Side-chain swaps in a minibinder for an Acidobacteriota peptidase A2 domain-containing protein

Target sequence: MPKLSFRVEYKYKDEFGILLPVALRCADRETGFFARVDTGASFCIFQRLHAETVGIAVESGAPMRISTVTGGFLAFAHRVALGVLGIEVEATVYFAEDPAMPRDVLGQTGWLDRMRFGLVDHDRDLYLSHYDDPAEEEYYPLDSR

Starting binder sequence: MRRVVVRRLELWKRYDDLSEEVREYHGEGDLRSFARRRDEETGEEYFYTFYVRDGALYIYRARLEDVEFERR

Co-folded model of the target and the binder:
């Protein structure tokens, strides 16, 4: 029988989304905020304020135009450490140029692609591990080839 | 660490064009919103597990009756 293993169990409260506490670190500085798990987001995208709080010069990163359903906005790439529920990754994330851009999202590249997830939404239970955490007997029908 | 034993895990959905462009979506691509709608429509409760590999999102599911959550 397939067995999955998860390091973290988290009961979320937001009725309309999964908000997780994020510790963002660059060098010796850290800031904390809640970010939404967004399986439709290509990258992790965070508010400008968080970058400035940890001493990142936002425009010194590589620029990227982020497309949204309402248009788009300019963002800049930076290498940071993210801690989420005790799981640590180092990733390239994007900070918005516009200080009024209000969203913090954990996206596909840099975060979701490093994680194993389990979800029972009826009970608002999230199960989480780093992809490289030891697994006893995982089975994903697609990847068996 | 929580162990989960799954008798029947199936590939439910695959999205293999996730980053045609750099995008941010809210609501529509949220797995939680999609999962909740299906559970309510069918009257069944599911355990979902997913990962991203090679630019594709793979979503697996099992009926909760086929899942055992073991103690640590």
């Amino acid at each position: 029988m397939p067995k999955l293993s998860f390091r973290v169990e988290y009961k979320y409260k937001d009725e309309f989304g999964i908000l997780l506490p994020v510790a963002l670190r660059c060098a010796d500085r850290e800031t904390g905020f809640f970010a939404r798990v967004d399986t439709g987001a290509s990258f992790c995208i965070f508010q400008r304020l968080h970058a400035e709080t940890v001493g990142i010069a936002v425009e010194s990163g590589a620029p990227m135009r982020i497309s949204t359903v309402t248009g788009g906005f300019l963002a800049f790439a930076h290498r940071v450490a993210l801690g989420v529920l005790g799981i640590e990754v180092e990733a390239t994330v994007y900070f918005a140029e516009d200080p009024a851009m209000p969203r913090d999202v954990l996206g596909q590249t840099g975060w979701l692609d490093r994680m194993r997830f389990g979800l029972v939404d009826h009970d608002r239970d999230l199960y989480l591990s780093h992809y490289d955490d030891p697994a006893e007997e995982e089975y994903y029908p697609l990847d068996s080839r | 660490m929580r162990r989960v034993v799954v008798r029947r895990l199936e590939l439910w959905k695959r999205y293999d064009d996730l980053s045609e462009e750099v995008r941010e979506y809210h609501g529509e691509g949220d797995l939680r919103s999609f999962a909740r709608r299906r559970d309510e429509e069918t009257g069944e409760e599911y355990f979902y597990t997913f990962y991203v590999r090679d630019g594709a999102l793979y979503i697996y599911r099992a009926r909760l009756e086929d899942v055992e959550f073991e103690r640590r």

All structures and binding outcomes here are computed predictions, not assay measurements.

1. The starting binder, the first reference, receives Val22Ala, Glu24Asp and Phe47Leu. In helix 1, Val22 grazes target Ser67 and Glu24 hydrogen-bonds to it, backbone to backbone. In strand 3, Phe47 packs against target Leu4, Phe6, Gly118 and Val120. Do these swaps make the predicted association less stable? Prediction: Yes, much less stable. No reliable pose emerges. Leucine may underfill the ring's hydrophobic site, though any of the swaps could contribute.

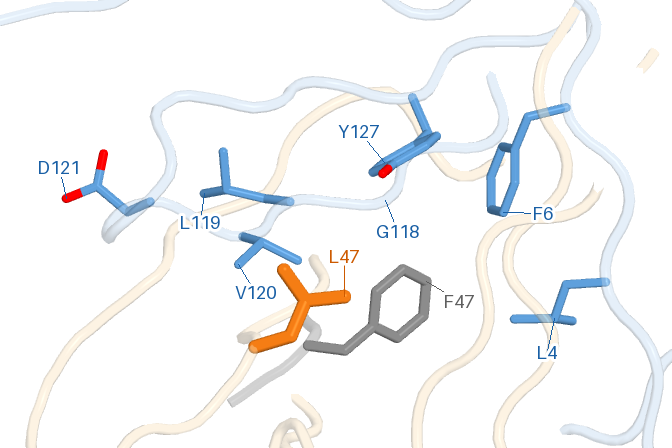
Phe47Leu overlaid on the reference pose near target Leu4, Phe6 and Val120, with the old side chain gray, the new one orange and target residues blue. The close-ups each come from a single predicted structure, whose polar contacts are dashed; the discussion ignores those that don't recur across predictions.

2. Binder Arg32, in helix 2, lies against target Tyr12 and Ile18, hydrogen-bonds to the Asp14 backbone and forms a salt bridge with Asp121. Binder Phe50, in strand 3, rests on target Phe117. Is Arg32Ser with Phe47Tyr and Phe50His a predicted gain, loss or neutral for binding? Prediction: A large loss. The binder cannot be placed confidently, perhaps because serine lacks arginine's reach and both rings become more polar.

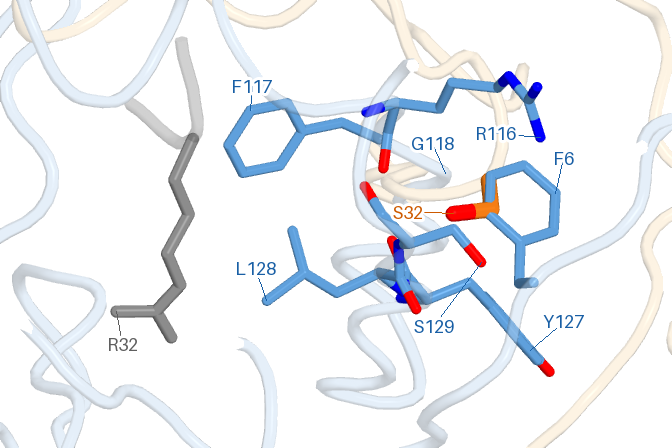
Arg32Ser overlaid on the reference pose, with target Phe6, Phe117 and Tyr127.

3. Does Phe50Glu alone, replacing the ring on target Phe117, weaken predicted binding? Prediction: Yes, greatly. The pose is unresolved. A charged carboxylate is probably a poor partner for this aromatic surface.

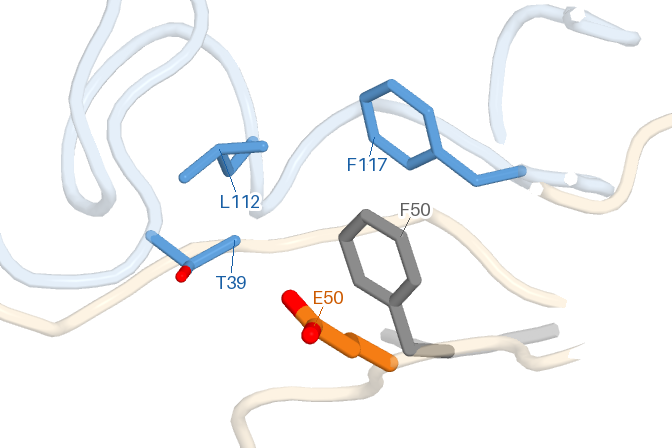
Phe50Glu overlaid on the reference pose, with target Thr39, Leu112 and Phe117.

4. Binder Ser19 brushes target Ser42, and binder Arg36, in helix 2, forms a salt bridge with target Asp121. Do Ser19Asp, Arg36Lys and Phe47Glu destabilize the modelled complex? Prediction: Yes, severely. No dependable pose remains. Burying a charge in Phe47's hydrophobic site is the likeliest cause.

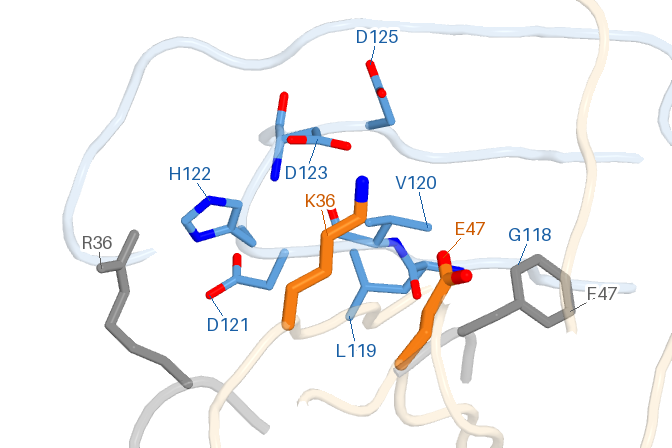
Phe47Glu and Arg36Lys overlaid on the reference pose, with target Val120 and Asp121.

5. In binder strand 1, Arg3 forms a salt bridge with target Glu136, and Val5 touches target Met1 and Lys3. Binder Arg72 has no steady partner. Is Arg3Val with Val5Leu and Arg72Glu a predicted gain, loss or neutral? Prediction: A large loss. The pose becomes uncertain. Valine cannot keep the salt bridge, which may matter, but that swap is not isolated.

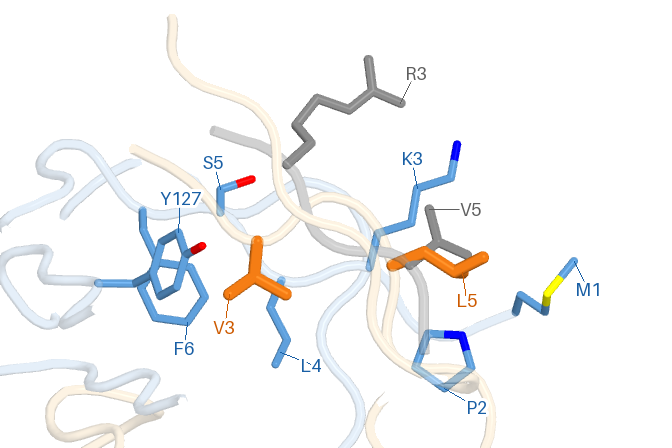
Val5Leu and Arg3Val overlaid on the reference pose, with target Met1, Lys3 and Ser5.

6. Binder Val6, in strand 1, makes a backbone hydrogen bond with target Pro2. Binder Glu21, in helix 1, has no lasting contact, while Tyr60, in strand 4, meets target Tyr140 and Pro141. Do Val6Met, Glu21Gly and Tyr60Leu make a weaker predicted binder? Prediction: Yes, far weaker. No convincing complex forms. One possibility is that flexible glycine loosens the helix.

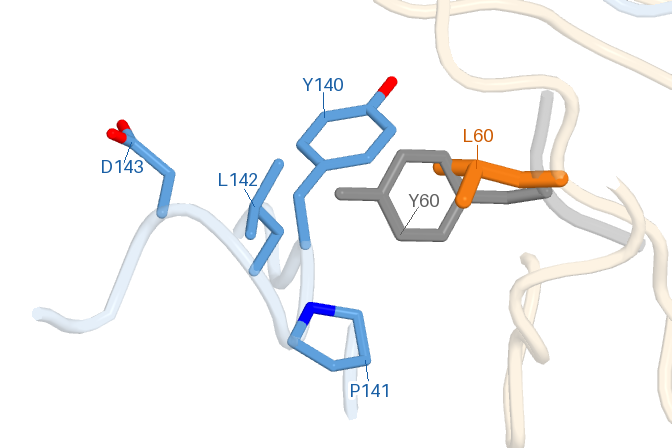
Tyr60Leu overlaid on the reference pose, with target Tyr140 and Pro141.

7. Binder loop residues His26 and Arg72 have no steady partners, whereas Arg36 pairs with target Asp121. Do His26Arg, Arg36Lys and Arg72Glu make the predicted association less stable? Prediction: No, stability is about the same, and the reference stays. Lys36 only brushes target Asp121. This salt bridge seems dispensable, strengthening the case against Phe47Glu in variant 4.

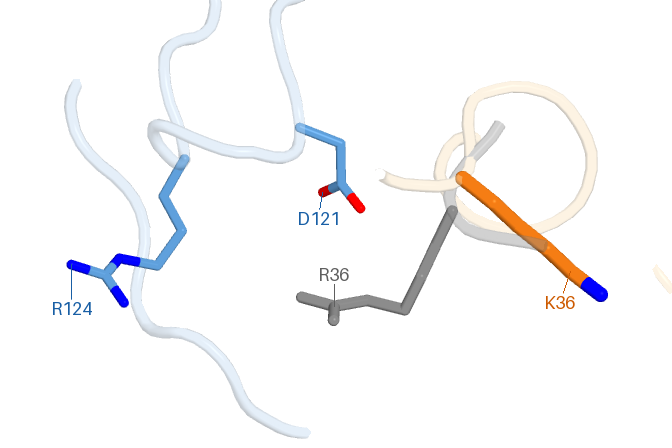
Arg36Lys with target Asp121 and Arg124.

8. Binder Val5 touches target Met1 and Lys3, binder Glu21 has no steady partner, and binder Glu45, in a loop, rests on target His122. Is Val5Arg with Glu21Phe and Glu45Val a predicted gain, loss or neutral? Prediction: A gain, and this variant becomes the reference. Arg5 keeps target Lys3, Phe21 grazes target Thr39, and Val45 keeps target His122. Binder Thr49 loses its packing on target Leu4 and its hydrogen bond to Phe117. These contacts do not explain the gain.

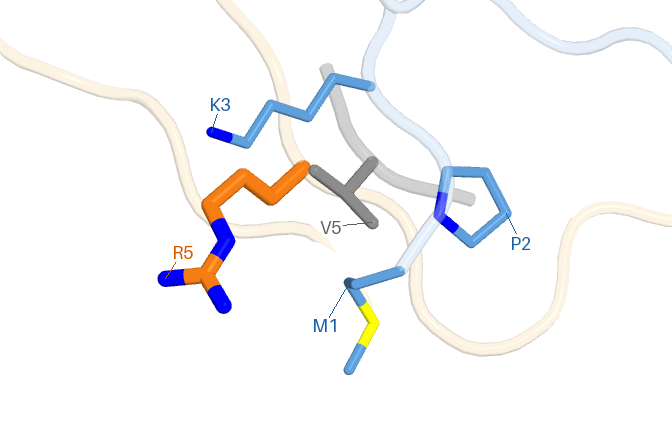
Val5Arg with target Met1, Pro2 and Lys3.

9. Binder Arg2, in strand 1, pairs its backbone with target Phe6, packs on Tyr127 and forms a salt bridge with Glu9. Binder Thr49, in strand 3, skims target Leu4, Phe6 and Phe117. Do Arg2Val, Thr49Val and Arg72Glu weaken predicted binding? Prediction: No, they strengthen it, and all three carry forward. Val2 retains the pairing and packing, while binder Arg71 takes over target Glu9. Val49's contacts remain light, Glu72 has no steady ones, and binder Leu31 gains target Phe117. Valine's preference for strands may help, though no swap earns individual credit.

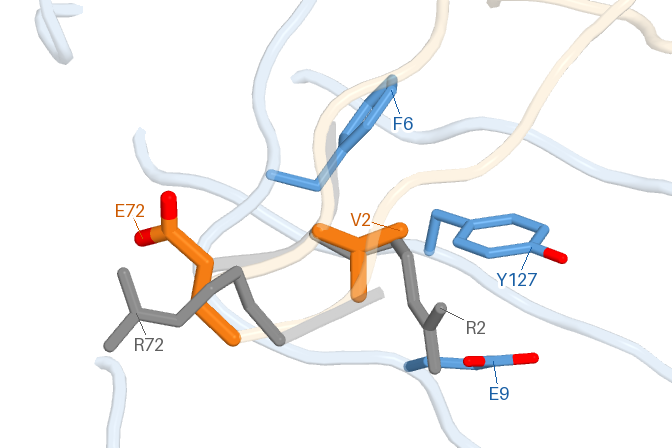
Arg2Val and Arg72Glu with target Phe6, Glu9 and Tyr127.

10. Binder Phe47 now packs against target Phe6, Gly118, Val120 and Tyr127. Does Phe47Gly destabilize the modelled complex? Prediction: Yes, greatly. Gly47 merely grazes target Leu119 and Val120. Removing the ring probably leaves a hydrophobic hollow unfilled.

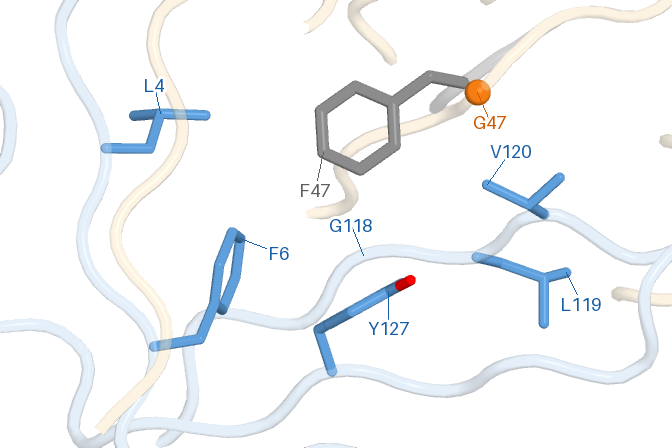
Phe47Gly with target Phe6, Val120 and Tyr127.

11. Binder Val6 holds target Pro2 through a backbone hydrogen bond. Is Val6Met alone a predicted gain, loss or neutral? Prediction: A gain, giving a new reference. Met6 keeps the bond and adds packing on that proline, plausibly through its longer, flexible side chain. Binder Asp30 and Tyr51 gain hydrogen bonds to target Thr39 and Arg116, respectively. Variant 6 therefore probably suffered from its other swaps or its different background.

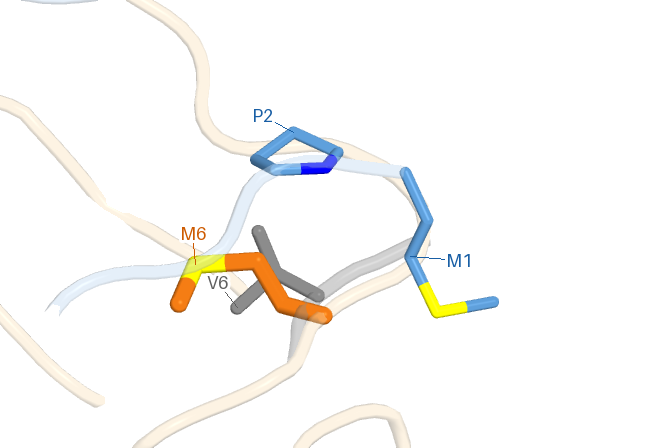
Val6Met with target Met1 and Pro2.

12. Binder Phe69, in strand 5, lies against target Tyr127. Does Phe69Gly make a weaker predicted binder? Prediction: Yes, weaker. Gly69 has no steady contact, and binder Arg71 loses its salt bridge to target Glu9. The ring likely both covers the tyrosine and steadies this end of the binder.

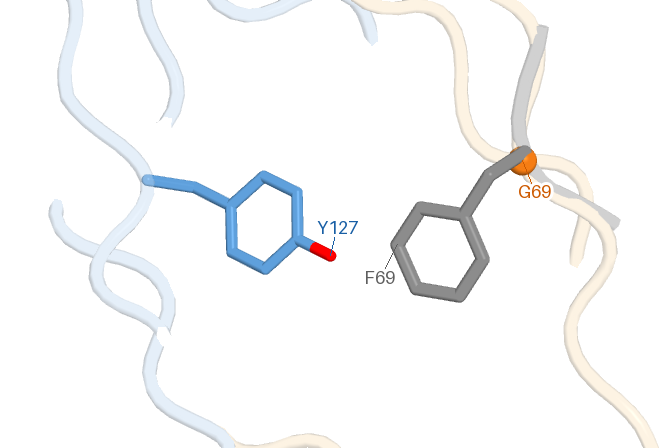
Phe69Gly with target Tyr127.

13. Binder Leu31, in helix 2, touches target Thr39 and Phe117. Binder Phe50 pairs its backbone with target Phe117 and packs on it and Leu119, while binder Leu64, in a loop, meets target Val120. Do Leu31Val, Phe50Ser and Leu64Thr make the predicted association less stable? Prediction: Yes, much less stable. No trustworthy pose is found. All three side chains shrink, probably stripping away hydrophobic packing.

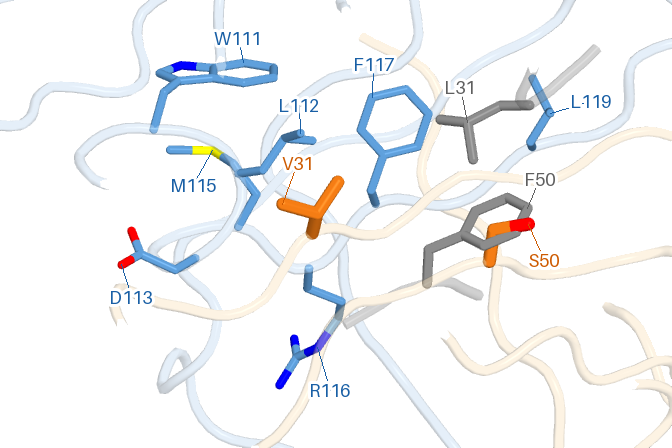
Leu31Val and Phe50Ser overlaid on the reference pose, with target Leu112, Phe117 and Leu119.

14. Binder Arg32 hydrogen-bonds to the backbone of target Asp14 and Gly17 and pairs with Asp121. In binder strand 3, Val49 skims target Leu4 and Phe6, and Arg53 has no steady partner. Is Arg32Asn with Val49Trp and Arg53Ile a predicted gain, loss or neutral? Prediction: A loss. Trp49 packs on target Leu4, Phe6 and Tyr139, and Ile53 stays free. Asn32 still touches target Tyr12, Gly17 and Ile18 but loses the hydrogen bonds and salt bridge, suggesting it is too short.

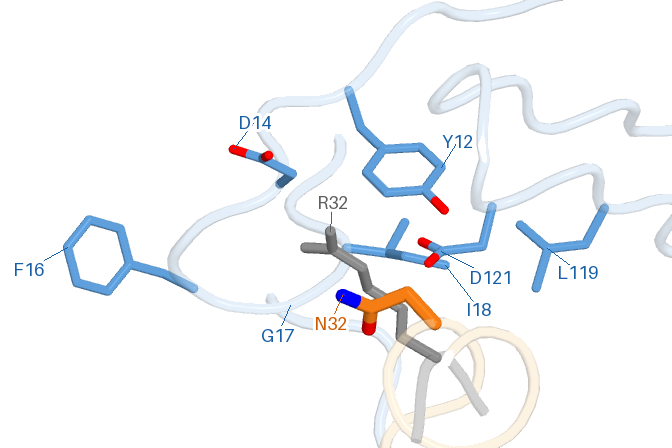
Arg32Asn with target Tyr12, Asp14, Gly17 and Asp121.

15. Binder Leu31 sits against target Thr39 and Phe117, while binder strand residues Arg14 and Arg53 lack steady contacts. Do Arg14Asn, Leu31Trp and Arg53Gln weaken predicted binding? Prediction: Yes, greatly. Trp31 keeps both partners and adds target Leu112, Gln53 grazes target Tyr131, and Asn14 stays free. The contacts offer no explanation, although tryptophan may be too bulky here.

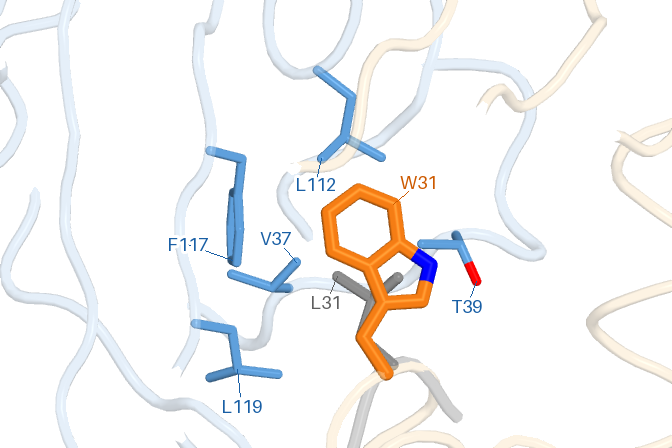
Leu31Trp with target Thr39, Leu112 and Phe117.

16. In binder strand 1, Val2 pairs with target Phe6, Arg5 touches target Met1 and Lys3, and Met6 pairs with target Pro2. Do Val2Arg, Arg5Val and Met6Val, restoring the starting residues, destabilize the modelled complex? Prediction: Yes, it is less stable. The strand slips by two residues: binder Val4 now pairs with target Phe6, and Val6 with target Leu4, while Arg2 scarcely touches the target. Together, the replaced residues seem to help hold the strand in register.

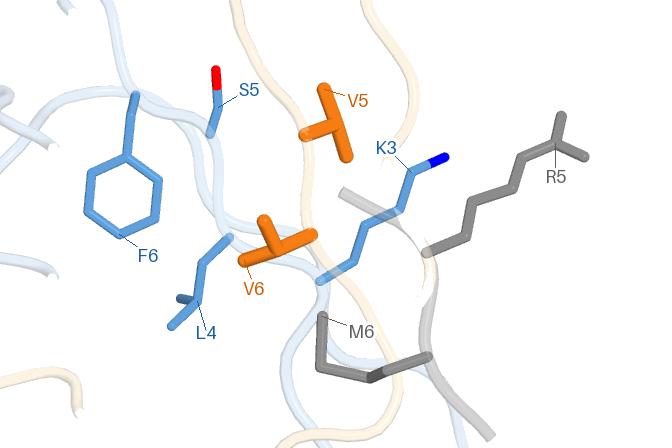
Arg5Val and Met6Val, with the reference overlaid on the variant's pose, beside target Lys3, Leu4, Ser5 and Phe6.

17. Binder Arg14 has no steady partner, Arg32 makes its polar bonds around target Gly17 and Asp121, and Tyr48, in strand 3, pairs its backbone with target Leu119. Is Arg14Tyr with Arg32Ile and Tyr48Arg a predicted gain, loss or neutral? Prediction: A large loss. The pose is undetermined. Isoleucine's side chain cannot hydrogen-bond, and replacing Tyr48 may also disturb the strand.

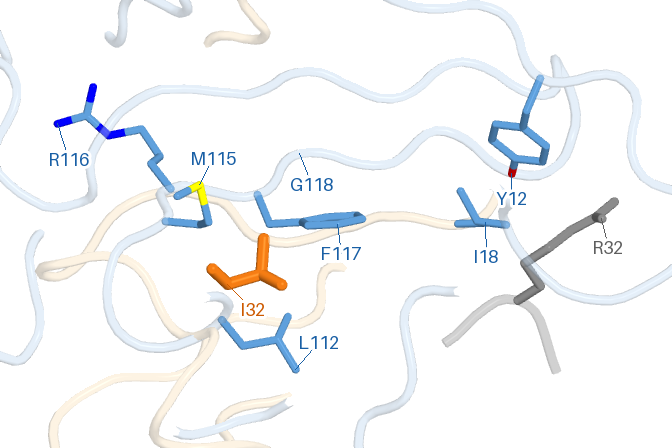
Arg32Ile overlaid on the reference pose, with target Tyr12, Ile18 and Phe117.

18. Binder Glu28, in a loop, rests on target Phe16, Arg32 bridges to target Asp121, and Tyr60 only grazes target Tyr140. Do Glu28Val, Arg32Gln and Tyr60Leu make a weaker predicted binder? Prediction: No, binding is about the same, and the reference stays. Val28 keeps target Phe16, and Leu60 brushes target Tyr139. Gln32 gives up the salt bridge but hydrogen-bonds to the backbone of target Gly17 and Ile18. Reach and hydrogen bonding may matter more here than charge.

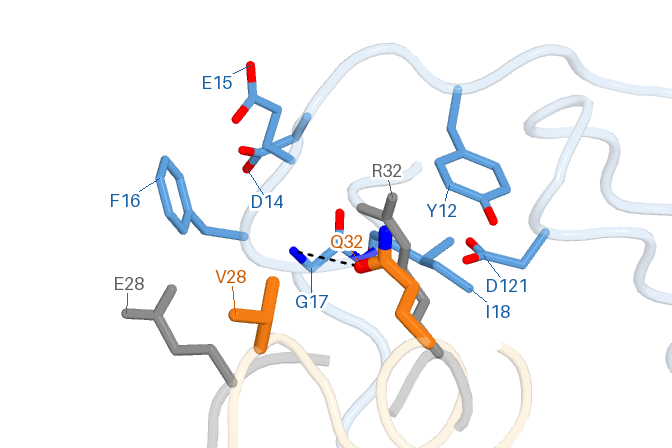
Arg32Gln and Glu28Val with target Phe16, Gly17, Ile18 and Asp121.

19. Binder Arg8, in a loop, brushes target Pro2, Arg32 bonds to the target backbone at Asp14 and Gly17, and Phe50 covers target Phe117 and Leu119. Do Arg8Leu, Arg32Phe and Phe50Tyr make the predicted association less stable? Prediction: Yes, much less stable. No pose is credible. Phe32 cannot supply those hydrogen bonds, and Tyr50 may push a hydroxyl into a nonpolar site.

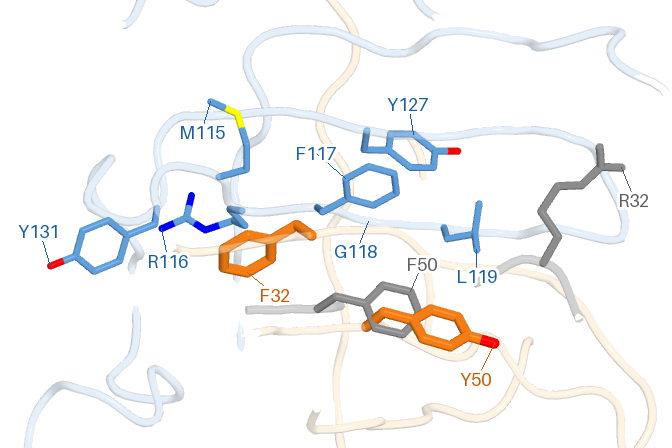
Arg32Phe and Phe50Tyr overlaid on the reference pose, with target Phe117 and Leu119.

The best design is variant 11, which carries Arg2Val, Val5Arg, Val6Met, Glu21Phe, Glu45Val, Thr49Val and Arg72Glu. Its interface is confidently modelled, and it is predicted to bind far better than the starting binder.

Final binder sequence: MVRVRMRRLELWKRYDDLSEFVREYHGEGDLRSFARRRDEETGEVYFYVFYVRDGALYIYRARLEDVEFERE

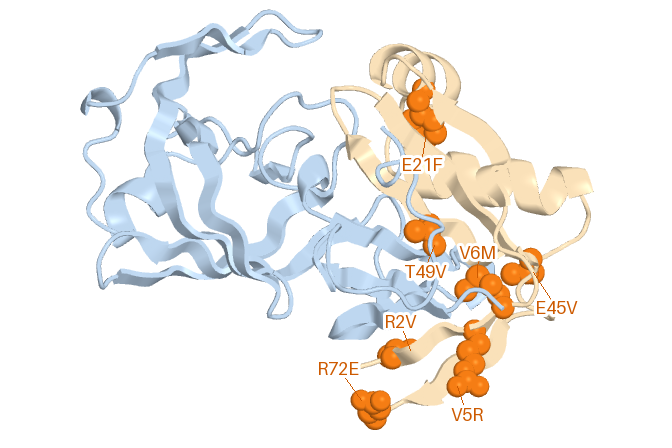
The whole final complex, with the target pale blue, the binder pale orange and side chains that differ from the start as orange spheres.

The predictions favor a binder that pairs backbones with two target strands: binder positions 2, 4 and 6 with target Phe6, Leu4 and Pro2, and binder positions 48 and 50 with target Leu119 and Phe117. Methionine is favored over valine at binder position 6, while Val2 and Arg5 have support only alongside other swaps.

They also favor phenylalanine at binder position 47 against target Phe6 and Val120, at 50 against target Phe117, and at 69 against target Tyr127. Glycine at 47 or 69 and glutamate at 50 are each unfavorable alone. Binder position 32 appears to need a long hydrogen-bond donor, arginine or glutamine, that reaches the target backbone around Gly17. On less direct evidence, Leu31 and Arg3 are worth keeping in the binder, whereas its Arg36 salt bridge seems optional. The main things to avoid are shrinking or charging the aromatic anchors, placing a short or nonpolar side chain at binder position 32, and assuming that extra bulk means better predicted binding.